Biochemist: The target is a bacterial DUF1016 N-terminal domain-containing protein: MNNLNEQNITYSKSDNLLKDARQIIERTRKYAYNAINIALVQRNWLLGKRIAEEELQGENRAKYGEEIIETLSKELTKIYGKGFDYSSLYKYSKFYKLFPEILDSLSPESYPILSWTHYRVLLQVENNDARNWYMKEAAQQT

The starting design is a 65-residue minibinder: MSELRKEVEKQLKKRVPDFDKMSEASQQGIIDAAVDNTAGESEDERNNALDFIADVAEQILEEEQ

Structure prediction before any mutation:
Amino acid sequence: MNNLNEQNITYSKSDNLLKDARQIIERTRKYAYNAINIALVQRNWLLGKRIAEEELQGENRAKYGEEIIETLSKELTKIYGKGFDYSSLYKYSKFYKLFPEILDSLSPESYPILSWTHYRVLLQVENNDARNWYMKEAAQQT
Amino acid sequence: MSELRKEVEKQLKKRVPDFDKMSEASQQGIIDAAVDNTAGESEDERNNALDFIADVAEQILEEEQ
């Protein structure tokens, strides 16, 4: 578990108040952006992992996996409302399967924190080298 | 996209009581992330993301209090 104070970028105090104020404001904005993306990616990954674990009990049969996701979708929709349809849960399962160690590699030395939408686009890329290239390009544009 | 950003902000303010009480920087960062996570998504996927983002935004709001 990362210490939030240790992950915060410390701005360098200068003799220019406006410059320092702008750095503080932009750091706060980036922190809020990153907090959202980390939380959403973690949620979707953990949901995907738990679905994949259930599928393993059915020996990864495609029809059993479809039944799991369909049932889960109906139950989550009853509790939390729309937004947990079959397509979404299927993507979470696929996300876990393609990135089984993503949470272990989230650090200052890894790829920048990408949004769920960036990862969702990466799910459509079949070639591993192309997917890694696209991930690197998306991070540089953030 | 200015129109998407305006809609996202409106939807976040509906979901988060006192959204405007967060620092402006936090508001903008949350809106930035919501735009990135809803652009090009279906209505159901968009609402799913916004509901979750609102929950996280409430936690950020509480931490700023």
């Amino acid at each position: 578990m990362n210490n939030l104070n240790e992950q915060n970028i410390t701005y360098s105090k200068s003799d220019n108040l406006l410059k320092d104020a702008r750095q503080i404001i932009e750091r706060t904005r980036k922190y809020a952006y990153n907090a959202i993306n980390i939380a959403l990616v973690q949620r979707n990954w953990l949901l995907g992992k738990r679905i994949a674990e259930e599928e393993l009990q059915g020996e990864n049969r495609a029809k059993y996996g479809e039944e799991i996701i369909e049932t889960l979708s109906k139950e989550l929709t009853k509790i939390y409302g729309k937004g947990f349809d079959y397509s979404s849960l299927y993507k979470y399962s696929k996300f876990y399967k393609l990135f089984p160690e993503i949470l272990d590699s989230l650090s200052p030395e890894s790829y920048p924190i990408l949004s769920w939408t960036h990862y969702r686009v990466l799910l459509q890329v079949e070639n591993n080298d192309a997917r890694n290239w696209y991930m690197k390009e998306a991070a540089q544009q953030t | 996209m200015s129109e998407l950003r305006k809609e996202v902000e409106k939807q976040l303010k509906k979901r988060v009581p006192d959204f405007d009480k967060m620092s402006e920087a936090s508001q903008q960062g949350i809106i930035d992330a919501a735009v990135d996570n809803t652009a090009g998504e279906s209505e159901d996927e968009r609402n799913n993301a916004l509901d979750f983002i609102a929950d996280v935004a409430e936690q950020i709001l509480e931490e700023e209090q």

Where do they meet?

Structural biologist: The binder's second and third helices lie against the target helix spanning Ile25 to Arg43, and also reach target residues around Phe84 and Thr117. All structures and outcomes here are model predictions, untested by experiment.

Biochemist: The first mutant combines Arg5Met, Phe52Ala and Ile53Phe. What do the original residues touch?

Structural biologist: Arg5 sits near the target's like-charged Arg29, Phe52 rests on target Ala39, Leu40 and Arg43, and Ile53 on target Ile36. The mutant ranks worse than the start, with no reliable placement. Shrinking one hydrophobic side chain while enlarging its neighbor may spoil the fit.

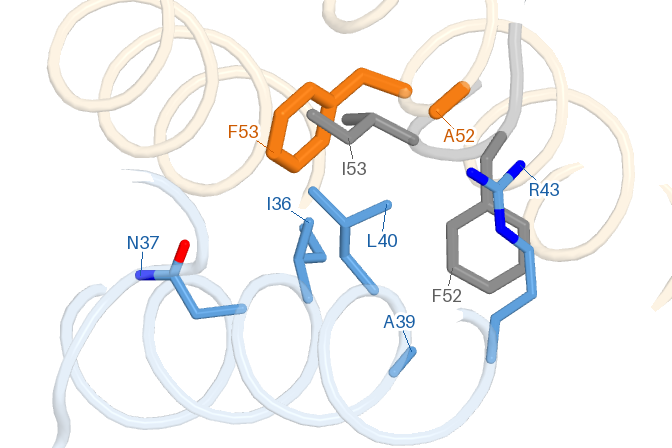
Ile53Phe and Phe52Ala near target Ile36, Ala39, Leu40 and Arg43, with old side chains gray, new ones orange and target residues blue. Dashes in these pictures mark polar contacts in a single prediction; only those that persist from model to model count as bonds in the text.

Biochemist: What about Ala25Ile, Glu41Arg and Phe52Tyr?

Structural biologist: Ala25 nestles against target Ile25, Thr28 and Arg29, while the loop residue Glu41 hydrogen-bonds to target Thr117 and forms a salt bridge with Arg120. This ranks lower, and its binding mode is uncertain. Arg41 might repel target Arg120, though the mutations can't be separated.

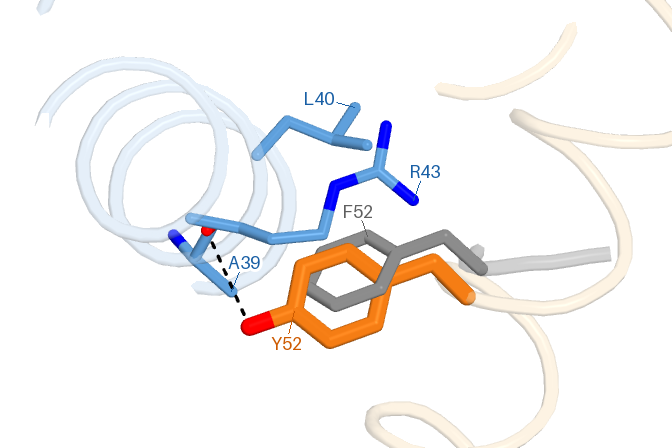
Phe52Tyr beside target Ala39, Leu40 and Arg43.

Biochemist: And Ala33Gln alone?

Structural biologist: Ala33, on the second helix, lies against target Tyr33 and Ile36. The mutation is predicted to be deleterious, leaving no trustworthy pose. There is probably little room beyond a methyl group.

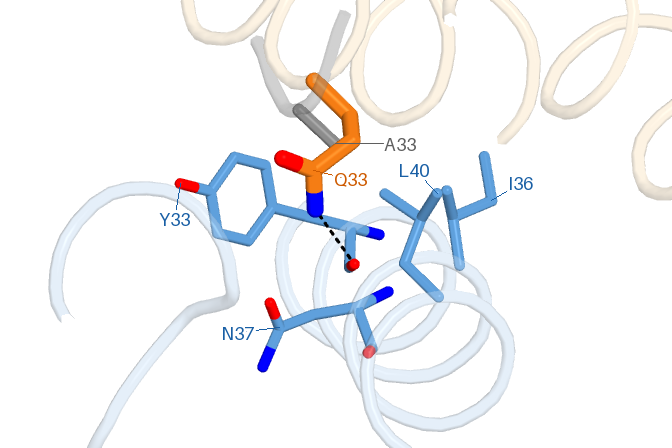
Ala33Gln with target Tyr33, Ile36, Asn37 and Leu40.

Biochemist: Suppose it's Ala33Leu, with Glu45Ser and Phe52Met?

Structural biologist: Besides the two packing positions, that alters Glu45's salt bridge to target Lys91. It ranks worse, without a dependable complex. Leucine may crowd the same spot despite being hydrophobic, but either companion could contribute.

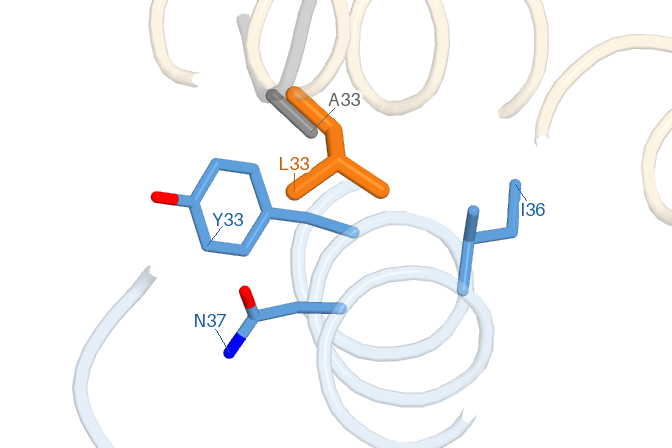
Ala33Leu with target Tyr33, Ile36 and Asn37.

Biochemist: What does Asp36Glu do?

Structural biologist: Asp36 touches and hydrogen-bonds to target Tyr33, and has a backbone hydrogen bond with target Thr117. The mutant ranks lower and can't be placed reliably. The charge is unchanged, so the extra length may be awkward in this background.

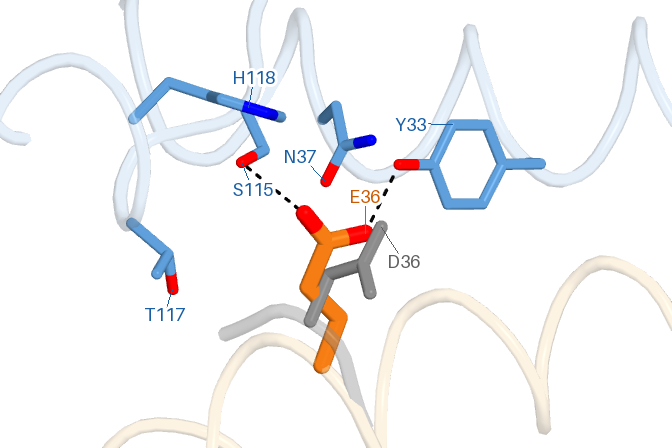
Asp36Glu near target Tyr33, Ser115 and Thr117.

Biochemist: Next come Ala25Leu, Asn37Asp and Glu45Asp.

Structural biologist: Binder Asn37 hydrogen-bonds to the target's own Asn37 and the backbone of Trp116 and Thr117, and touches Leu40. Ala25 faces target Thr28, and Glu45 pairs with target Lys91. The combination is predicted to be deleterious, with an uncertain pose. Aspartate lacks the amide's hydrogen-bond donor, which could matter here.

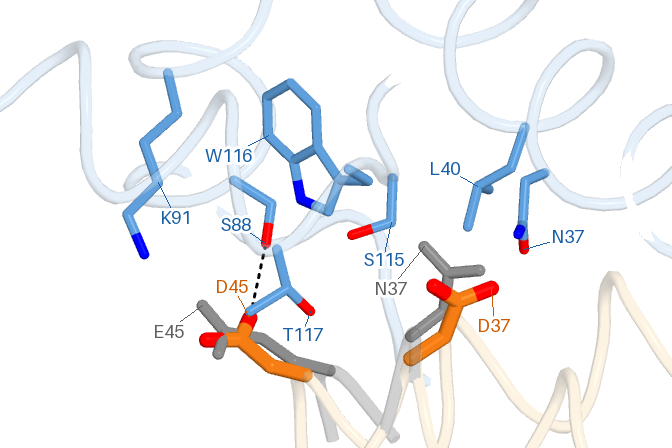
Asn37Asp and Glu45Asp with target Asn37, Lys91, Trp116 and Thr117.

Biochemist: How about Arg5Gln?

Structural biologist: Arg5 is the first-helix residue near target Arg29. This mutant ranks far higher and becomes the best design so far. Gln5 makes no lasting target contact, so the gain probably comes from relieving repulsion. Met5 removed the charge too, but its companions may have masked any benefit.

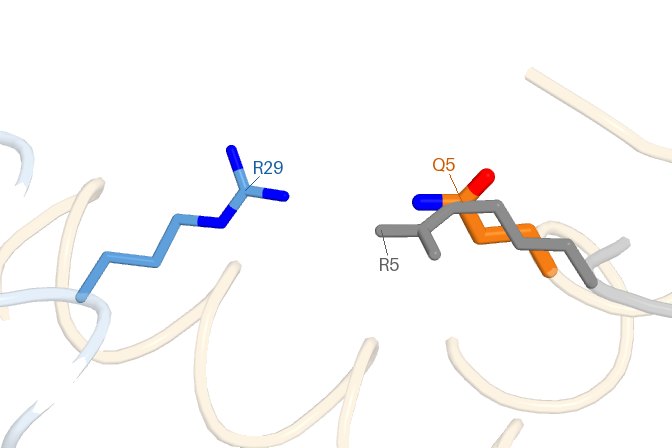
Arg5Gln and target Arg29.

Biochemist: On that background, what happens with Asp36Glu, Phe52Trp and Glu63Lys?

Structural biologist: Asp36 bonds to target Tyr33, Phe52 covers target Leu40 and its neighbors, and Glu63 grazes target Leu4. The mutant ranks better, and all three mutations carry forward. Trp52 retains the packing and adds a hydrogen bond to target Ala39's backbone. Glu36 keeps its hydrogen bonds and now leans on target Ser115, while Lys63 brushes the target's N-terminal loop and Tyr31. Glu41 loses its bond to target Thr117. The indole's added bond is a plausible help, but no mutation is isolated, and Asp36Glu alone ranked lower on the starting design.

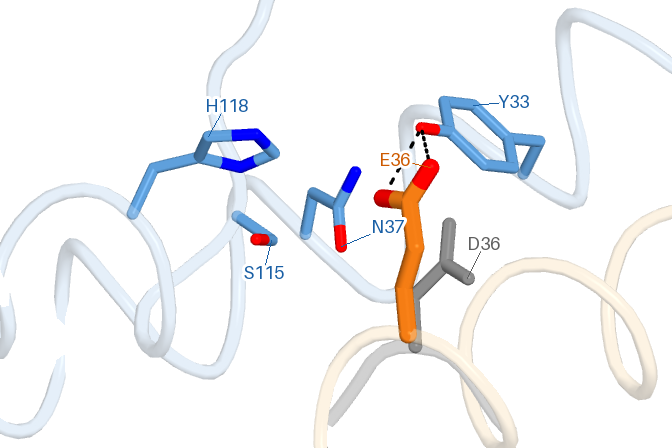
Asp36Glu with target Tyr33, Asn37, Ser115 and His118.

Biochemist: What about Ser26Trp, Ile53Tyr and Val56Tyr?

Structural biologist: Ser26 only skims target Thr28 and Ala32. Ile53 contacts target Ile36 and Leu40, and Val56 target Ile36 and Ala39. This ranks far worse, with no credible placement. Three large aromatics probably overfill the space between the helices.

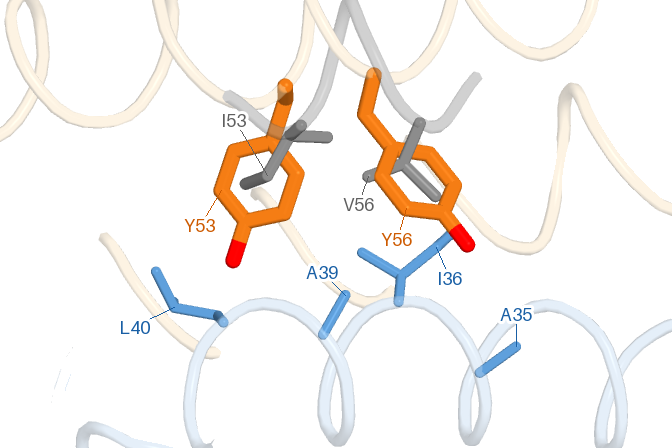
Val56Tyr and Ile53Tyr facing target Ala35, Ile36, Ala39 and Leu40.

Biochemist: And Ile30Tyr, Glu41Asp and Asn48Asp?

Structural biologist: Ile30 touches target Ile36, and Glu41 pairs with target Arg120. Asn48 hydrogen-bonds to target Arg43 and the Lys82 backbone, lying over Gly83 and Phe84. The set is predicted to be strongly deleterious, and the pose becomes unreliable. Crowding at position 30 or losing the amide at 48 could be responsible.

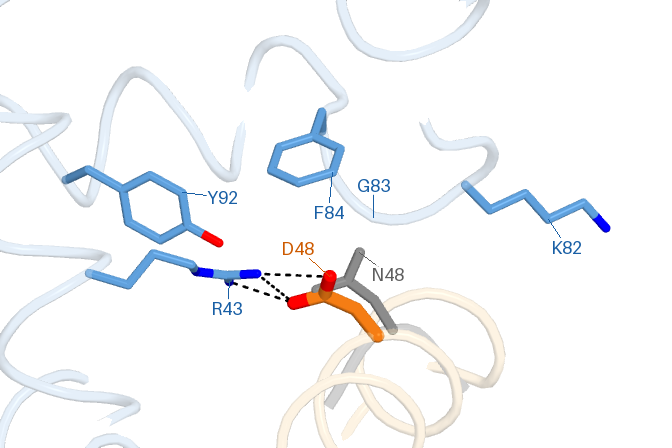
Asn48Asp among target Arg43, Lys82, Gly83 and Phe84.

Biochemist: Then Ala25Ser, Glu41Lys and Asn48Ser?

Structural biologist: These affect the contact around target Thr28, the Arg120 salt bridge and the bonds to Arg43 and Lys82. The mutant ranks much lower, with no settled pose. Lys41 may repel target Arg120, and Ser48 may be too short to replace asparagine.

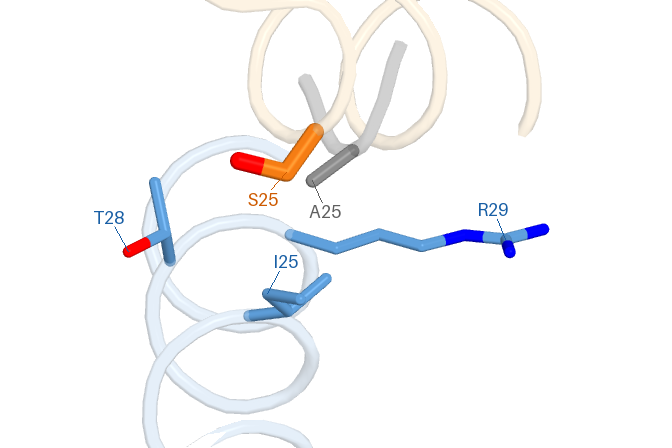
Ala25Ser against target Ile25, Thr28 and Arg29.

Biochemist: How do Ala25Asn, Glu36Tyr and Asn37Ile fare?

Structural biologist: Ala25 sits against the target helix, while binder Glu36 and Asn37 link target Tyr33 and Asn37 with the Thr117 region. The result ranks far worse and lacks a convincing pose. Disrupting that polar network is a likely cause, since isoleucine's side chain cannot hydrogen-bond.

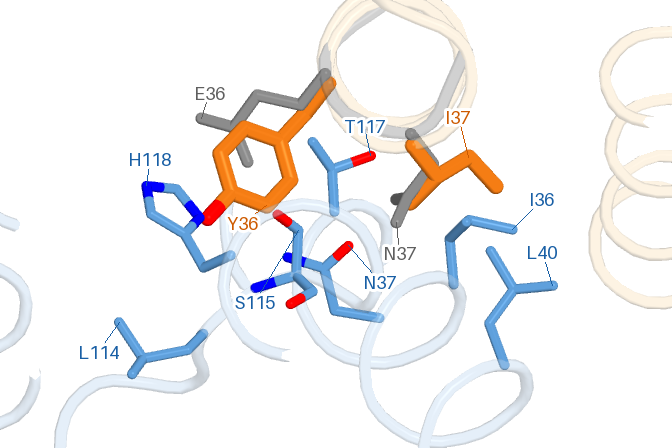
Glu36Tyr and Asn37Ile, overlaid on the earlier design's pose, near target Asn37, Ser115 and Thr117.

Biochemist: What about just Lys63Ala?

Structural biologist: Lys63, near the binder's C-terminus, lightly touches target Glu6, Gln7, Asn8 and Tyr31. The mutant ranks lower. Ala63 only grazes target Leu4. Lysine's positive charge near target Glu6 might help, but such faint contacts explain little.

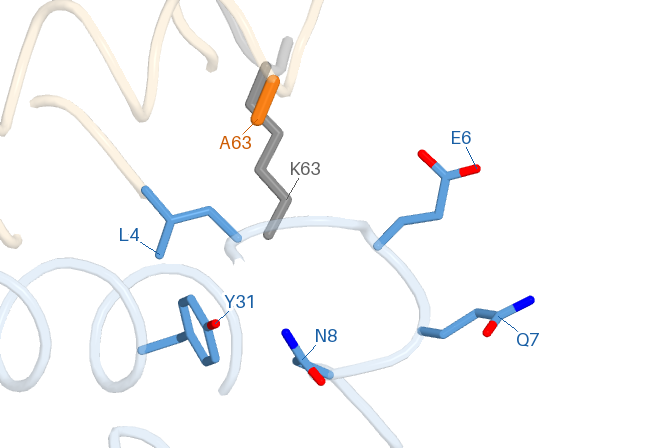
Lys63Ala near target Leu4, Glu6, Gln7, Asn8 and Tyr31.

Biochemist: And Ala33Val, Val56Ser and Lys63Glu?

Structural biologist: Ala33 and Val56 both meet target Ile36, and Lys63 lies by the target's N-terminal loop. Together they rank much worse, leaving the placement in doubt. Valine may crowd position 33, while serine offers less hydrophobic surface at 56.

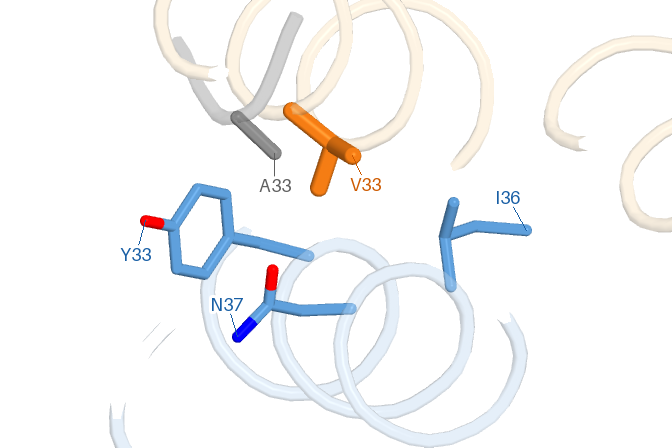
Ala33Val with target Tyr33, Ile36 and Asn37.

Biochemist: What does Ala39Leu do in the binder's loop?

Structural biologist: Binder Ala39 makes only slight contact with target Arg120. The mutation is predicted to be neutral and isn't kept. Leu39 gains a backbone hydrogen bond with target Arg120, and Glu36 one with target Ser115, but neither evidently pays off.

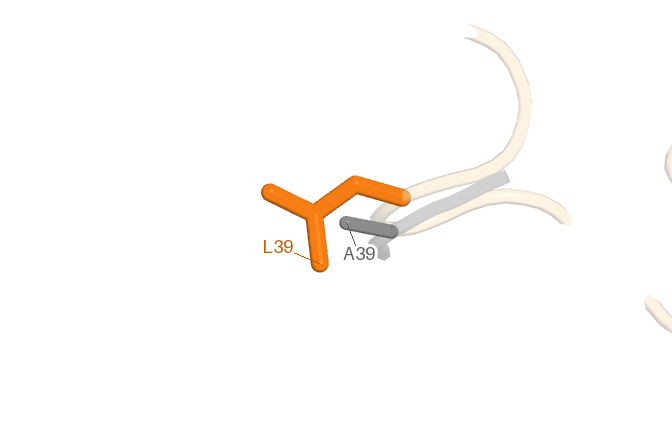
Ala39Leu, with no target residue close enough to draw.

Biochemist: And Ala39Asp?

Structural biologist: Replacing the same alanine at the edge of target Arg120, it ranks about level, so alanine stays. Asp39 forms no salt bridge. Glu36 gains the bond to target Ser115, while Asn48 loses its bond to target Lys82. This side chain seems to contribute little.

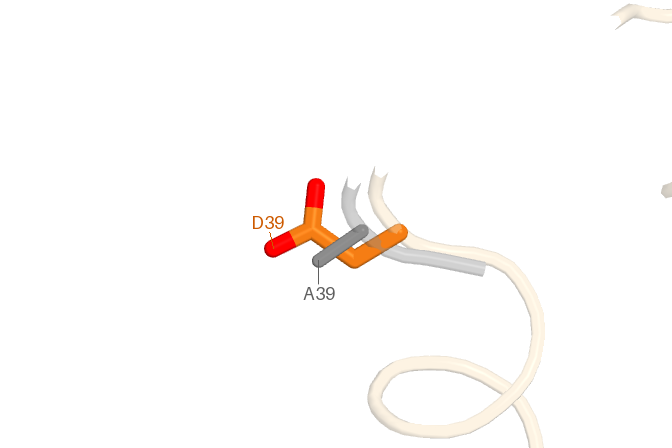
Ala39Asp, with no target residue near enough to show.

Biochemist: What about Glu41Met, Glu45Gln and Glu62Lys?

Structural biologist: Glu41 and Glu45 form salt bridges with target Arg120 and Lys91, while Glu62 has no stable contact. The mutant ranks higher and is now the best design so far. Gln45 hydrogen-bonds to target Asp85 and Ser88, Met41 brushes target Trp116 and Arg120, and Lys62 stays clear. Binder Glu36 and Ala39 gain bonds to target Ser115 and Arg120, respectively, and Asn48 loses its bond to target Lys82. A neutral amide may suit Asp85 better than a carboxylate, though the credit can't be assigned.

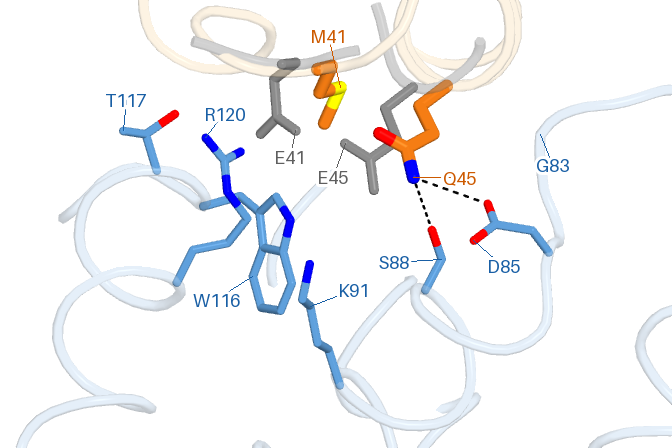
Glu45Gln and Glu41Met with target Asp85, Ser88, Lys91, Trp116 and Arg120.

Biochemist: And Asn37Tyr, Met41Asn and Lys63Tyr?

Structural biologist: Binder Asn37 bonds to target Asn37, Trp116 and Thr117, Met41 skims target Arg120, and Lys63 now hydrogen-bonds to target Leu4's backbone. This is predicted to be strongly deleterious, with no reliable complex. Tyrosine may be too large for the polar niche at 37.

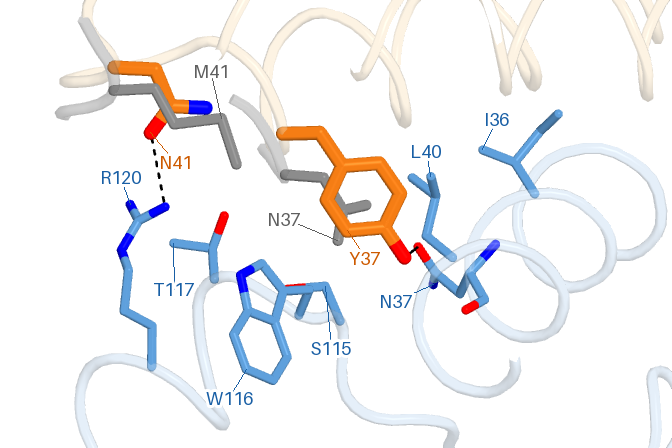
Asn37Tyr and Met41Asn near target Asn37, Trp116, Thr117 and Arg120.

Biochemist: Which design comes out best overall?

Structural biologist: The one carrying Arg5Gln, Asp36Glu, Glu41Met, Glu45Gln, Phe52Trp, Glu62Lys and Glu63Lys: MSELQKEVEKQLKKRVPDFDKMSEASQQGIIDAAVENTAGMSEDQRNNALDWIADVAEQILKKEQ

It ranks far better than the start, and its interface is predicted with confidence.

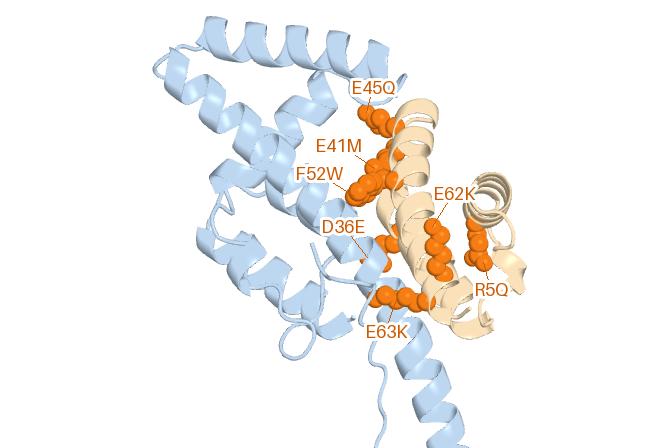
The final complex, with the target pale blue, the binder pale orange and mutated side chains as orange spheres.

Biochemist: So what does this target want from a binder?

Structural biologist: The predictions favor a snug hydrophobic face around target Ile36, Ala39 and Leu40, made from Ile30, Ile53, Val56 and an aromatic at 52, tryptophan in the best design. Small alanines fit at binder positions 25 and 33. Around them sit polar contacts: Glu36 and Asn37 toward the target's Thr117 region, Gln45 toward Asp85 and Ser88, Asn48 toward Arg43, and Lys63 toward the N-terminal loop. The two salt bridges at 41 and 45 appear dispensable, and binder position 39 tolerates leucine or aspartate.

The predictions argue most directly against arginine at position 5, near target Arg29, glutamine at 33 and alanine at 63. From combined mutations only, they also disfavor positive charge at 41, bulky aromatics at 30, 53 or 56, and replacing Ala25, Asn37 or Asn48.